# Mutating a minibinder against an acyl carrier protein

The target was an acyl carrier protein from Acidobacteriota.

Target sequence: METCVADDLTQDVIAVIAREQRLPADSISPDATFEELKIDSLDGVNIVFALEEKYNLTIPDEVAREMKSVRQVVDALRKQLSTPSPSPSPASA

Starting binder sequence: PPSFYSFKGLSRRAERILDDYLDELLRVLRRNRRDERAYKRGFREYSRLVADEVEDPELLREVREWMWDVFMEVAAA

Computed backbone of the complex, before any changes:
């Protein structure tokens, strides 16, 4: 079972949205807007709260209220979880 | 306890859910307001319970907005 096609974070966010909103996970595109999915701003907050618990992190509550798409949620989590890593360039010779 | 029954048309069960929600948030604040997981879980759980009781989508949206306002007051305290 592979869960990292888009990347693991994006798939995890989709799975949480599917569970919280009772939607089929395969109906949720990584670029879908909450408007397309019929998710209002407070539904978005509940999705973010579930993800905060899953990843043991905190997103400012006003920021959570302003999330409008799957991509925005993923980007916010990635910022909280990621540290910059150097990527070696094969062209740098 | 203060009643937050400003919404007309709520069933008794929906009003009880909102009273329980407020009691839950106040209990968390009195014990440890740094327990954000607890009051965030409360917001999620009680907003789902209210969604099961309130049929009018516009009323439900107004009620959940009130629940968010209360949440923000508790979180800021």
């Amino acid at each position: 079972m592979e869960t990292c096609v888009a990347d693991d974070l994006t798939q995890d966010v989709i799975a949480v949205i599917a569970r919280e909103q009772r939607l089929p996970a395969d109906s949720i595109s990584p670029d879908a807007t909450f408007e397309e999915l019929k998710i209002d701003s407070l539904d978005g907050v509940n999705i973010v709260f579930a993800l905060e618990e899953k990843y043991n992190l905190t997103i400012p509550d006003e920021v959570a209220r302003e999330m409008k798409s799957v991509r925005q949620v993923v980007d916010a989590l990635r910022k909280q979880l990621s540290t910059p890593s150097p990527s070696p360039s094969p062209a740098s010779a | 306890p203060p009643s937050f029954y400003s919404f007309k048309g709520l069933s008794r069960r929906a009003e009880r859910i909102l009273d329980d929600y407020l009691d839950e948030l106040l209990r968390v604040l009195r014990r440890n307001r740094r327990d954000e997981r607890a009051y965030k879980r409360g917001f999620r759980e009680y907003s789902r319970l209210v969604a099961d009781e309130v049929e009018d989508p516009e009323l439900l949206r107004e009620v959940r907005e009130w629940m968010w306002d209360v949440f923000m007051e508790v979180a800021a305290a």

All structures and effects described here were computed at a predicted binding interface, and none was measured.

## The surface around target Phe49

Applied to the starting design, Glu36→Val/Phe71→Tyr was predicted to favor binding. Binder Glu36, in helix 2, had only grazed target Thr58, and valine made no steady contact. In helix 3, Tyr71 kept the phenylalanine's packing against target Phe49 and Asp61 and added a hydrogen bond to Asp61. The new hydroxyl plausibly helped, although neither mutation was tested alone. This variant became the template, the best design so far and the basis for the next step.

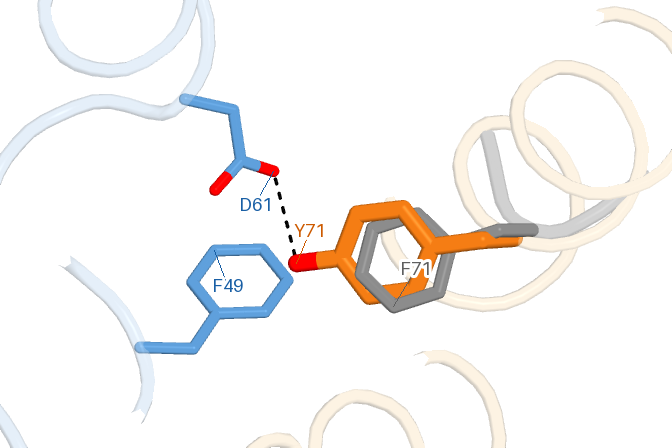
Phe71→Tyr beside target Phe49 and Asp61, with the old binder laid onto the new pose, the old side chain gray, the new one orange and target residues blue. In every panel, a dashed line is a polar contact in that particular model; the discussion ignores those that don't recur across predictions.

The next step, Lys40→Leu, gave what was probably a far worse binder in the model. Binder Lys40, in helix 2, had packed against target Phe49 and formed a salt bridge with target Glu52. Lysine can do both because its hydrocarbon stem ends in a positive charge, which leucine lacks. The variant could not be placed reliably on the target and was discarded.

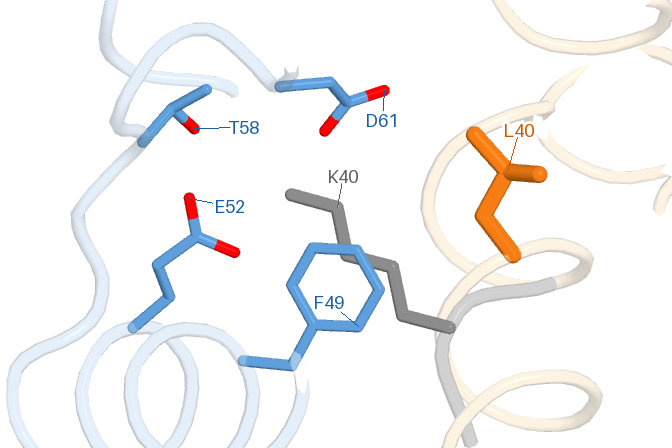
Lys40→Leu laid onto the earlier design's pose, with target Phe49, Glu52, Thr58 and Asp61.

Following Arg41→Phe/Glu65→Asp, the modelled complex showed impaired binding. Binder Arg41, in helix 2, had formed a salt bridge with target Glu53, whereas phenylalanine found no lasting partner. In helix 3, shortening Glu65 to aspartate broke its bridge with target Arg65 and left only a glancing contact with target Leu42. Either loss could have mattered, and the template was kept.

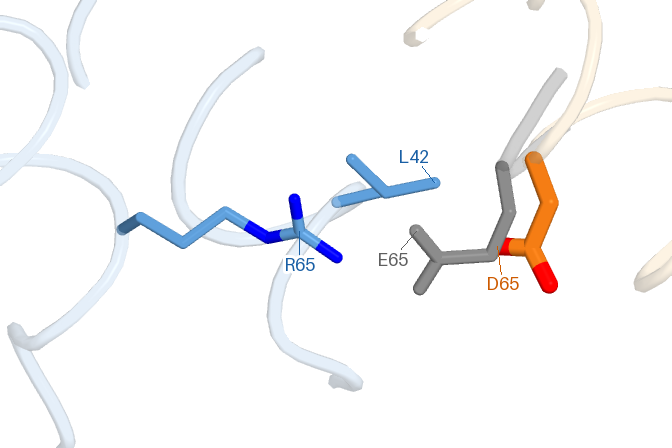
Glu65→Asp near target Leu42 and Arg65.

The Phe43→Asn variant's predicted affinity was far lower than the template's. Binder Phe43, in helix 2, had rested against target Asn46 and Phe49, and with asparagine no dependable binding pose emerged. A small polar amide presumably could not replace the broad nonpolar face of the ring, so Phe43 stayed.

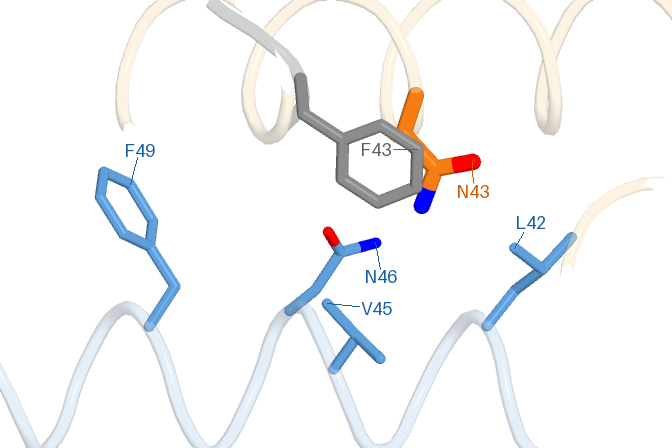
Phe43→Asn with target Leu42, Val45, Asn46 and Phe49.

Following Trp68→Val, the binder was expected to hold the target less tightly. Binder Trp68, in helix 3, had spanned target Leu42, Val45, Phe49, Asp61 and Arg65. Valine reached only target Ser41, Leu42 and Val45, and the bridge from binder Glu65 to target Arg65 also disappeared. Binder Phe43, Ser47 and Met67 gained packing nearby, but apparently not enough to make up for the large indole ring. Tryptophan was retained.

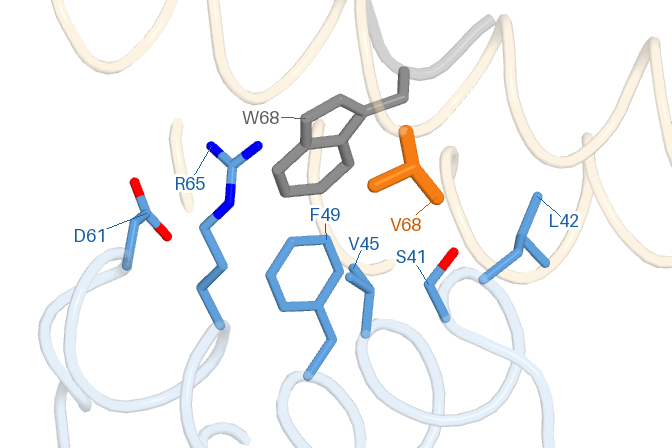
Trp68→Val among target Ser41, Leu42, Val45, Phe49, Asp61 and Arg65.

## Helix 3 beside target Leu42, and helix 1

Applied to the template, Glu65→Phe disfavored binding in the prediction. The binder's new ring packed against target Leu42, but the salt bridge with target Arg65 was gone. The earlier variant carrying aspartate here had lost the same bridge, which suggested that this position needed both the charge and the reach of glutamate. The mutation was dropped.

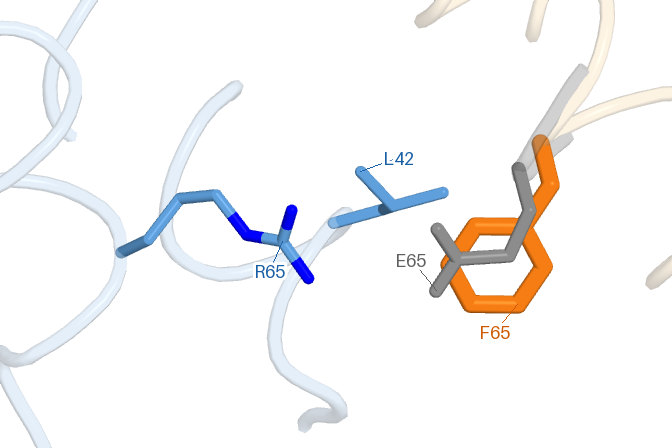
Glu65→Phe near target Leu42 and Arg65.

Arg64→Lys yielded a binder computed to be better. Binder Arg64, in helix 3, had formed salt bridges with target Asp40 and Asp43 while packing against target Leu42. Lysine kept both bridges and gave up the packing. Its compact charged tip may have fitted the acidic pair more comfortably, but the contacts alone did not explain the gain. Lys64 joined the template.

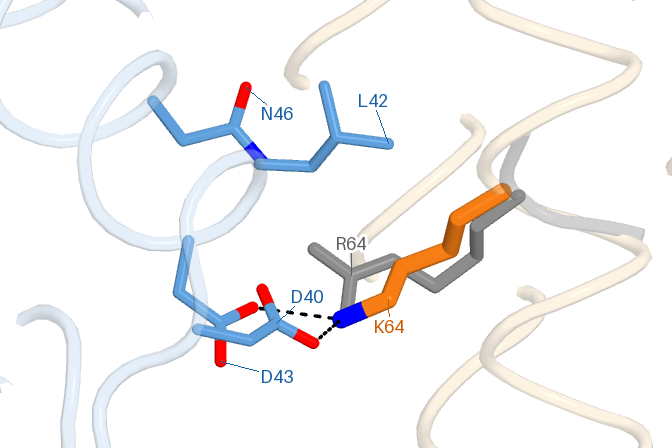
Arg64→Lys with target Asp40, Leu42, Asp43 and Asn46.

Following Leu29→Ala, predicted binding was essentially unchanged. This binder position lay in helix 1, and neither side chain made steady contact with the target, so trimming it removed nothing from the interface. The template kept leucine.

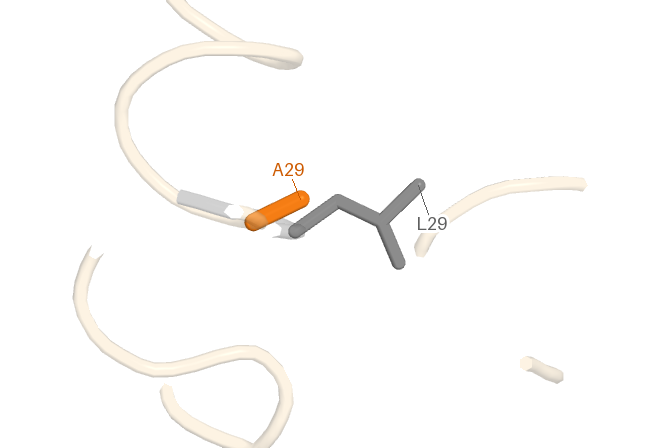
Leu29→Ala, with no target residue close enough to be drawn.

## Target Glu20, Glu52, Glu53 and Asp61

The Lys40→Asn variant's computed affinity fell far below the template's. In this template, binder Lys40 had bridged to both target Glu52 and Asp61. Asparagine still packed against target Phe49 but made neither bridge. Binder Phe43, Glu65 and Trp68 also lost their respective contacts with target Leu42, Arg65 and Asp61. Both uncharged replacements had now fared badly, suggesting that lysine's charge helped seat the wider interface. Lys40 stayed.

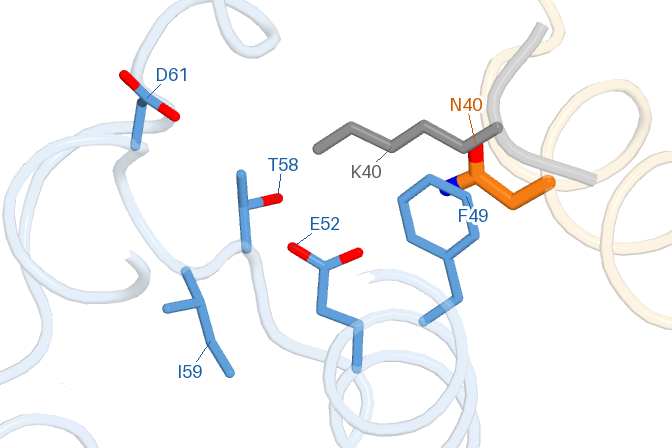
Lys40→Asn with target Phe49, Glu52, Thr58, Ile59 and Asp61.

Following Arg44→Met, the binder was predicted to bind about as tightly as the template. Binder Arg44, in helix 2, had formed a salt bridge with target Glu20 and packed against target Asn46 and Ala50. Methionine lost the bridge, kept the packing and also touched target Phe49. Its long nonpolar chain may have traded one kind of contact evenly for another. The mutation was not carried forward.

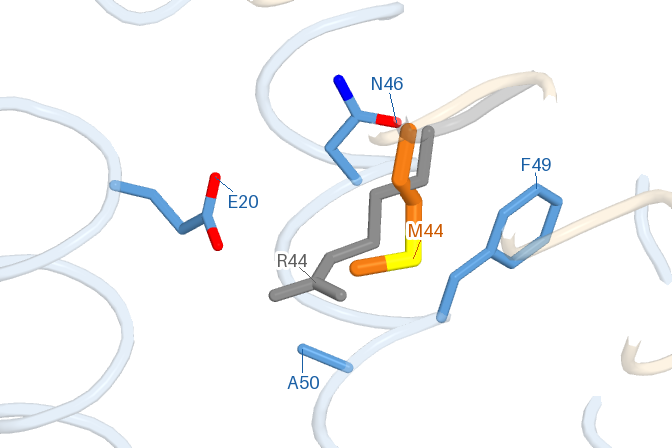
Arg44→Met with target Glu20, Asn46, Phe49 and Ala50.

Applied to the template, Ala75→Lys was computed to favor binding. Binder Ala75, near the end of helix 3, had made no steady contact with the target. The longer, positively charged lysine reached target Asp61 and formed a salt bridge. No other contact changed, making this bridge the likely source of the gain, and Lys75 entered the template.

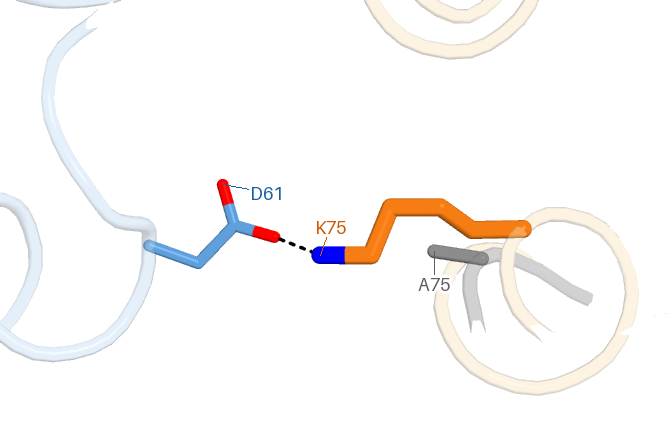
Ala75→Lys beside target Asp61.

Arg41→Glu was probably a neutral change for predicted binding. Binder Arg41 had both packed against and bridged to target Glu53, while glutamate put a like charge beside that residue. Tolerance of a full charge reversal suggested that this bridge contributed little, perhaps because water screened it. By inference, Glu65→Asp was the likelier cause of the earlier Arg41→Phe/Glu65→Asp result. The template kept arginine.

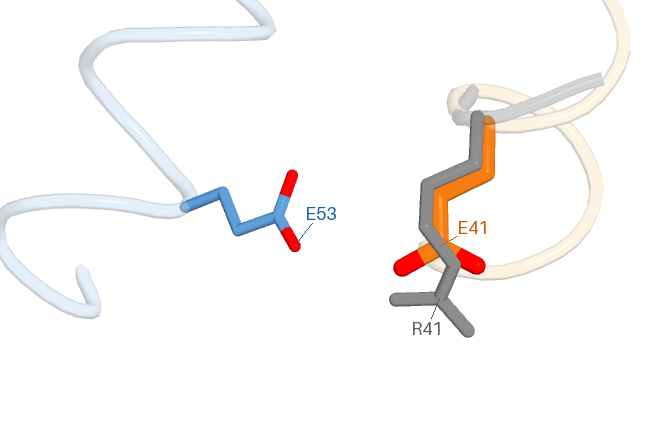
Arg41→Glu beside target Glu53.

## From target Asp40 to Arg22

Following Arg61→Leu, the modelled complex showed much the same binding. Binder Arg61, in helix 3, had no steady target partner, and leucine merely brushed target Asp40. A nonpolar side chain had little to offer that carboxylate, and the mutation was not adopted.

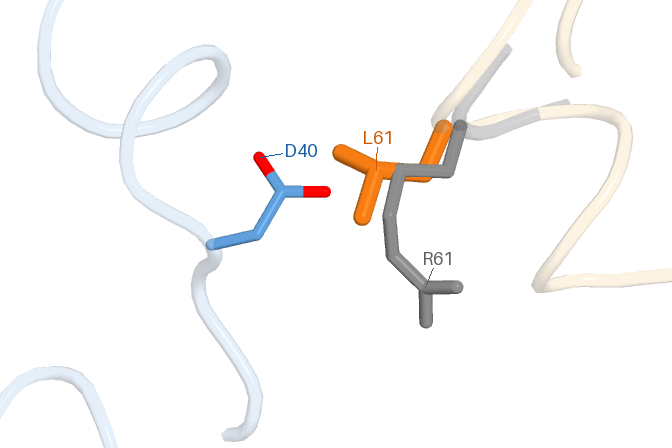
Arg61→Leu near target Asp40.

The Glu55→Ala variant's expected affinity was about the same as the template's. This binder position sat in the loop between helices 2 and 3, where neither residue engaged the target. Removing the charge therefore broke no interface contact, and the template was left as it was.

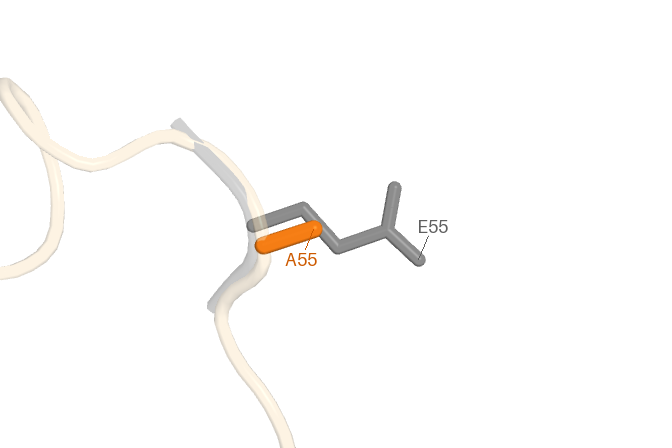
Glu55→Ala, with no target residue near enough to be drawn.

Following Lys40→Arg/Arg61→Leu, the binder was predicted to grip the target less tightly. Binder Arg40 kept lysine's contacts with target Phe49 and Glu52, and added a bridge to target Asp61 and a hydrogen bond to the backbone of target Ile59. Binder Leu61 again just grazed target Asp40. Elsewhere, binder Met72 gained packing against target Asp61, but binder Arg44 lost its bridge to target Glu53 and binder Tyr71 its packing against target Phe49.

Because Arg61→Leu alone had been neutral, Lys40→Arg was the likely cause. The bulkier arginine may have improved its own contacts at the expense of others, so charge alone seemed insufficient here. Neither mutation was kept.

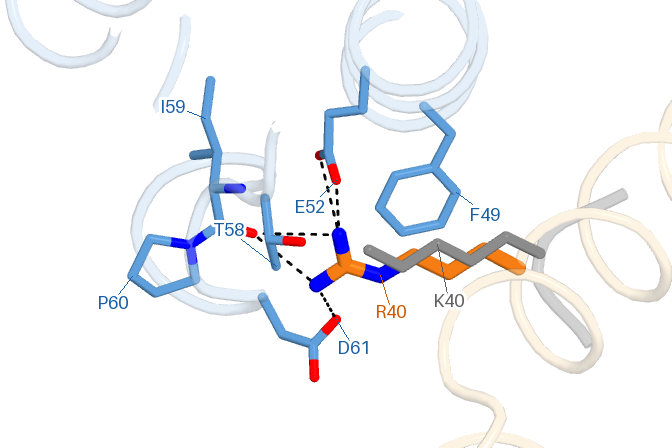
Lys40→Arg with target Phe49, Glu52, Thr58, Ile59, Pro60 and Asp61.

Applied to the template, Ile17→Val was binding-neutral in the model. The mutation shortened a binder side chain in helix 1 by one carbon, and neither version was in steady contact with the target. Isoleucine remained.

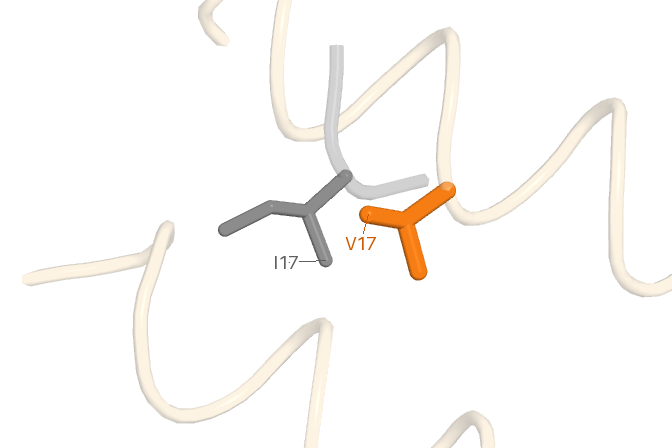
Ile17→Val, with no target residue within drawing range.

Phe43→His/Lys64→His produced a binder predicted to be far worse. Binder Phe43 had packed against target Leu42, Asn46 and Phe49, whereas histidine offered only a hydrogen bond to Asn46, and binder Ser47 lost its own hydrogen bond to that residue. Binder His64, shorter than lysine and usually uncharged, packed against target Leu42 but no longer bridged to target Asp40 or Asp43. The two effects could not be separated, though the outcome echoed the earlier polar replacement of Phe43. Both mutations were discarded.

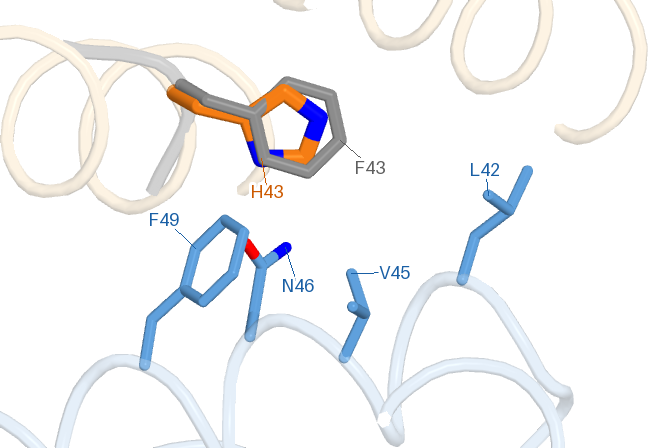
Phe43→His with target Leu42, Val45, Asn46 and Phe49.

Following Arg48→Lys, computed binding was about unchanged. Binder Arg48, in helix 2, had sat close to the like charge of target Arg22. Lysine instead packed against and bridged to target Glu20, while binder Arg44 lost its bridge to target Glu53. These changes may have cancelled out, and the template was kept.

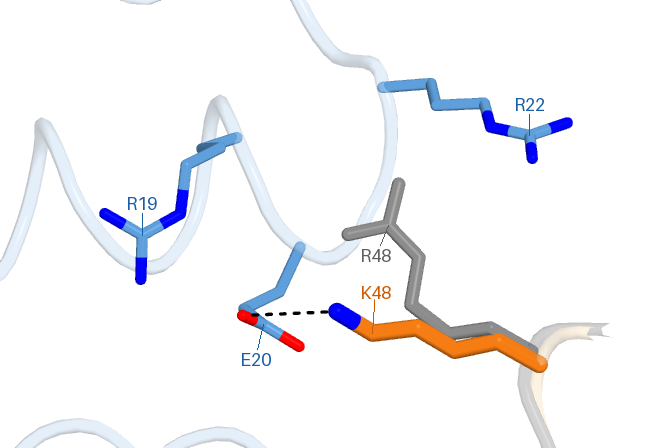
Arg48→Lys near target Arg19, Glu20 and Arg22.

## The complex as a whole

The best design carried Glu36→Val/Arg64→Lys/Phe71→Tyr/Ala75→Lys. It was predicted to bind far better than the starting design, with a confidently modelled interface.

Final binder sequence: PPSFYSFKGLSRRAERILDDYLDELLRVLRRNRRDVRAYKRGFREYSRLVADEVEDPELLREVKEWMWDVYMEVKAA

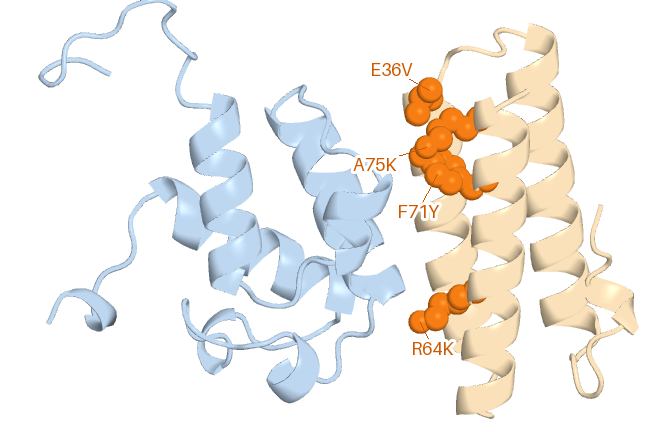
The whole final complex, with the target pale blue, the binder pale orange and the side chains that differ from the start as orange spheres.

The predictions favored large aromatic side chains over the target's nonpolar patch of Leu42, Val45 and Phe49, supplied by binder Phe43 and Trp68. Binder Tyr71 extended that packing and hydrogen-bonded to target Asp61, although its benefit was seen only alongside Val36.

Around the patch, they favored well-placed charges: binder Lys40 against target Phe49 and Glu52, Lys64 at target Asp40 and Asp43, Lys75 at target Asp61, and Glu65 at target Arg65. Lysine outperformed arginine at binder position 64 and apparently at 40 as well. Binder positions 41, 44 and 48 each tolerated a replacement despite facing the target, while the changes at 17, 29, 55 and 61 made little difference.

The models argued against polar replacements for binder Phe43, shrinking Trp68, replacing Lys40 and giving up the salt bridge from Glu65. They favored keeping the aromatic core intact and reaching the surrounding target charges with side chains of the right sign and length.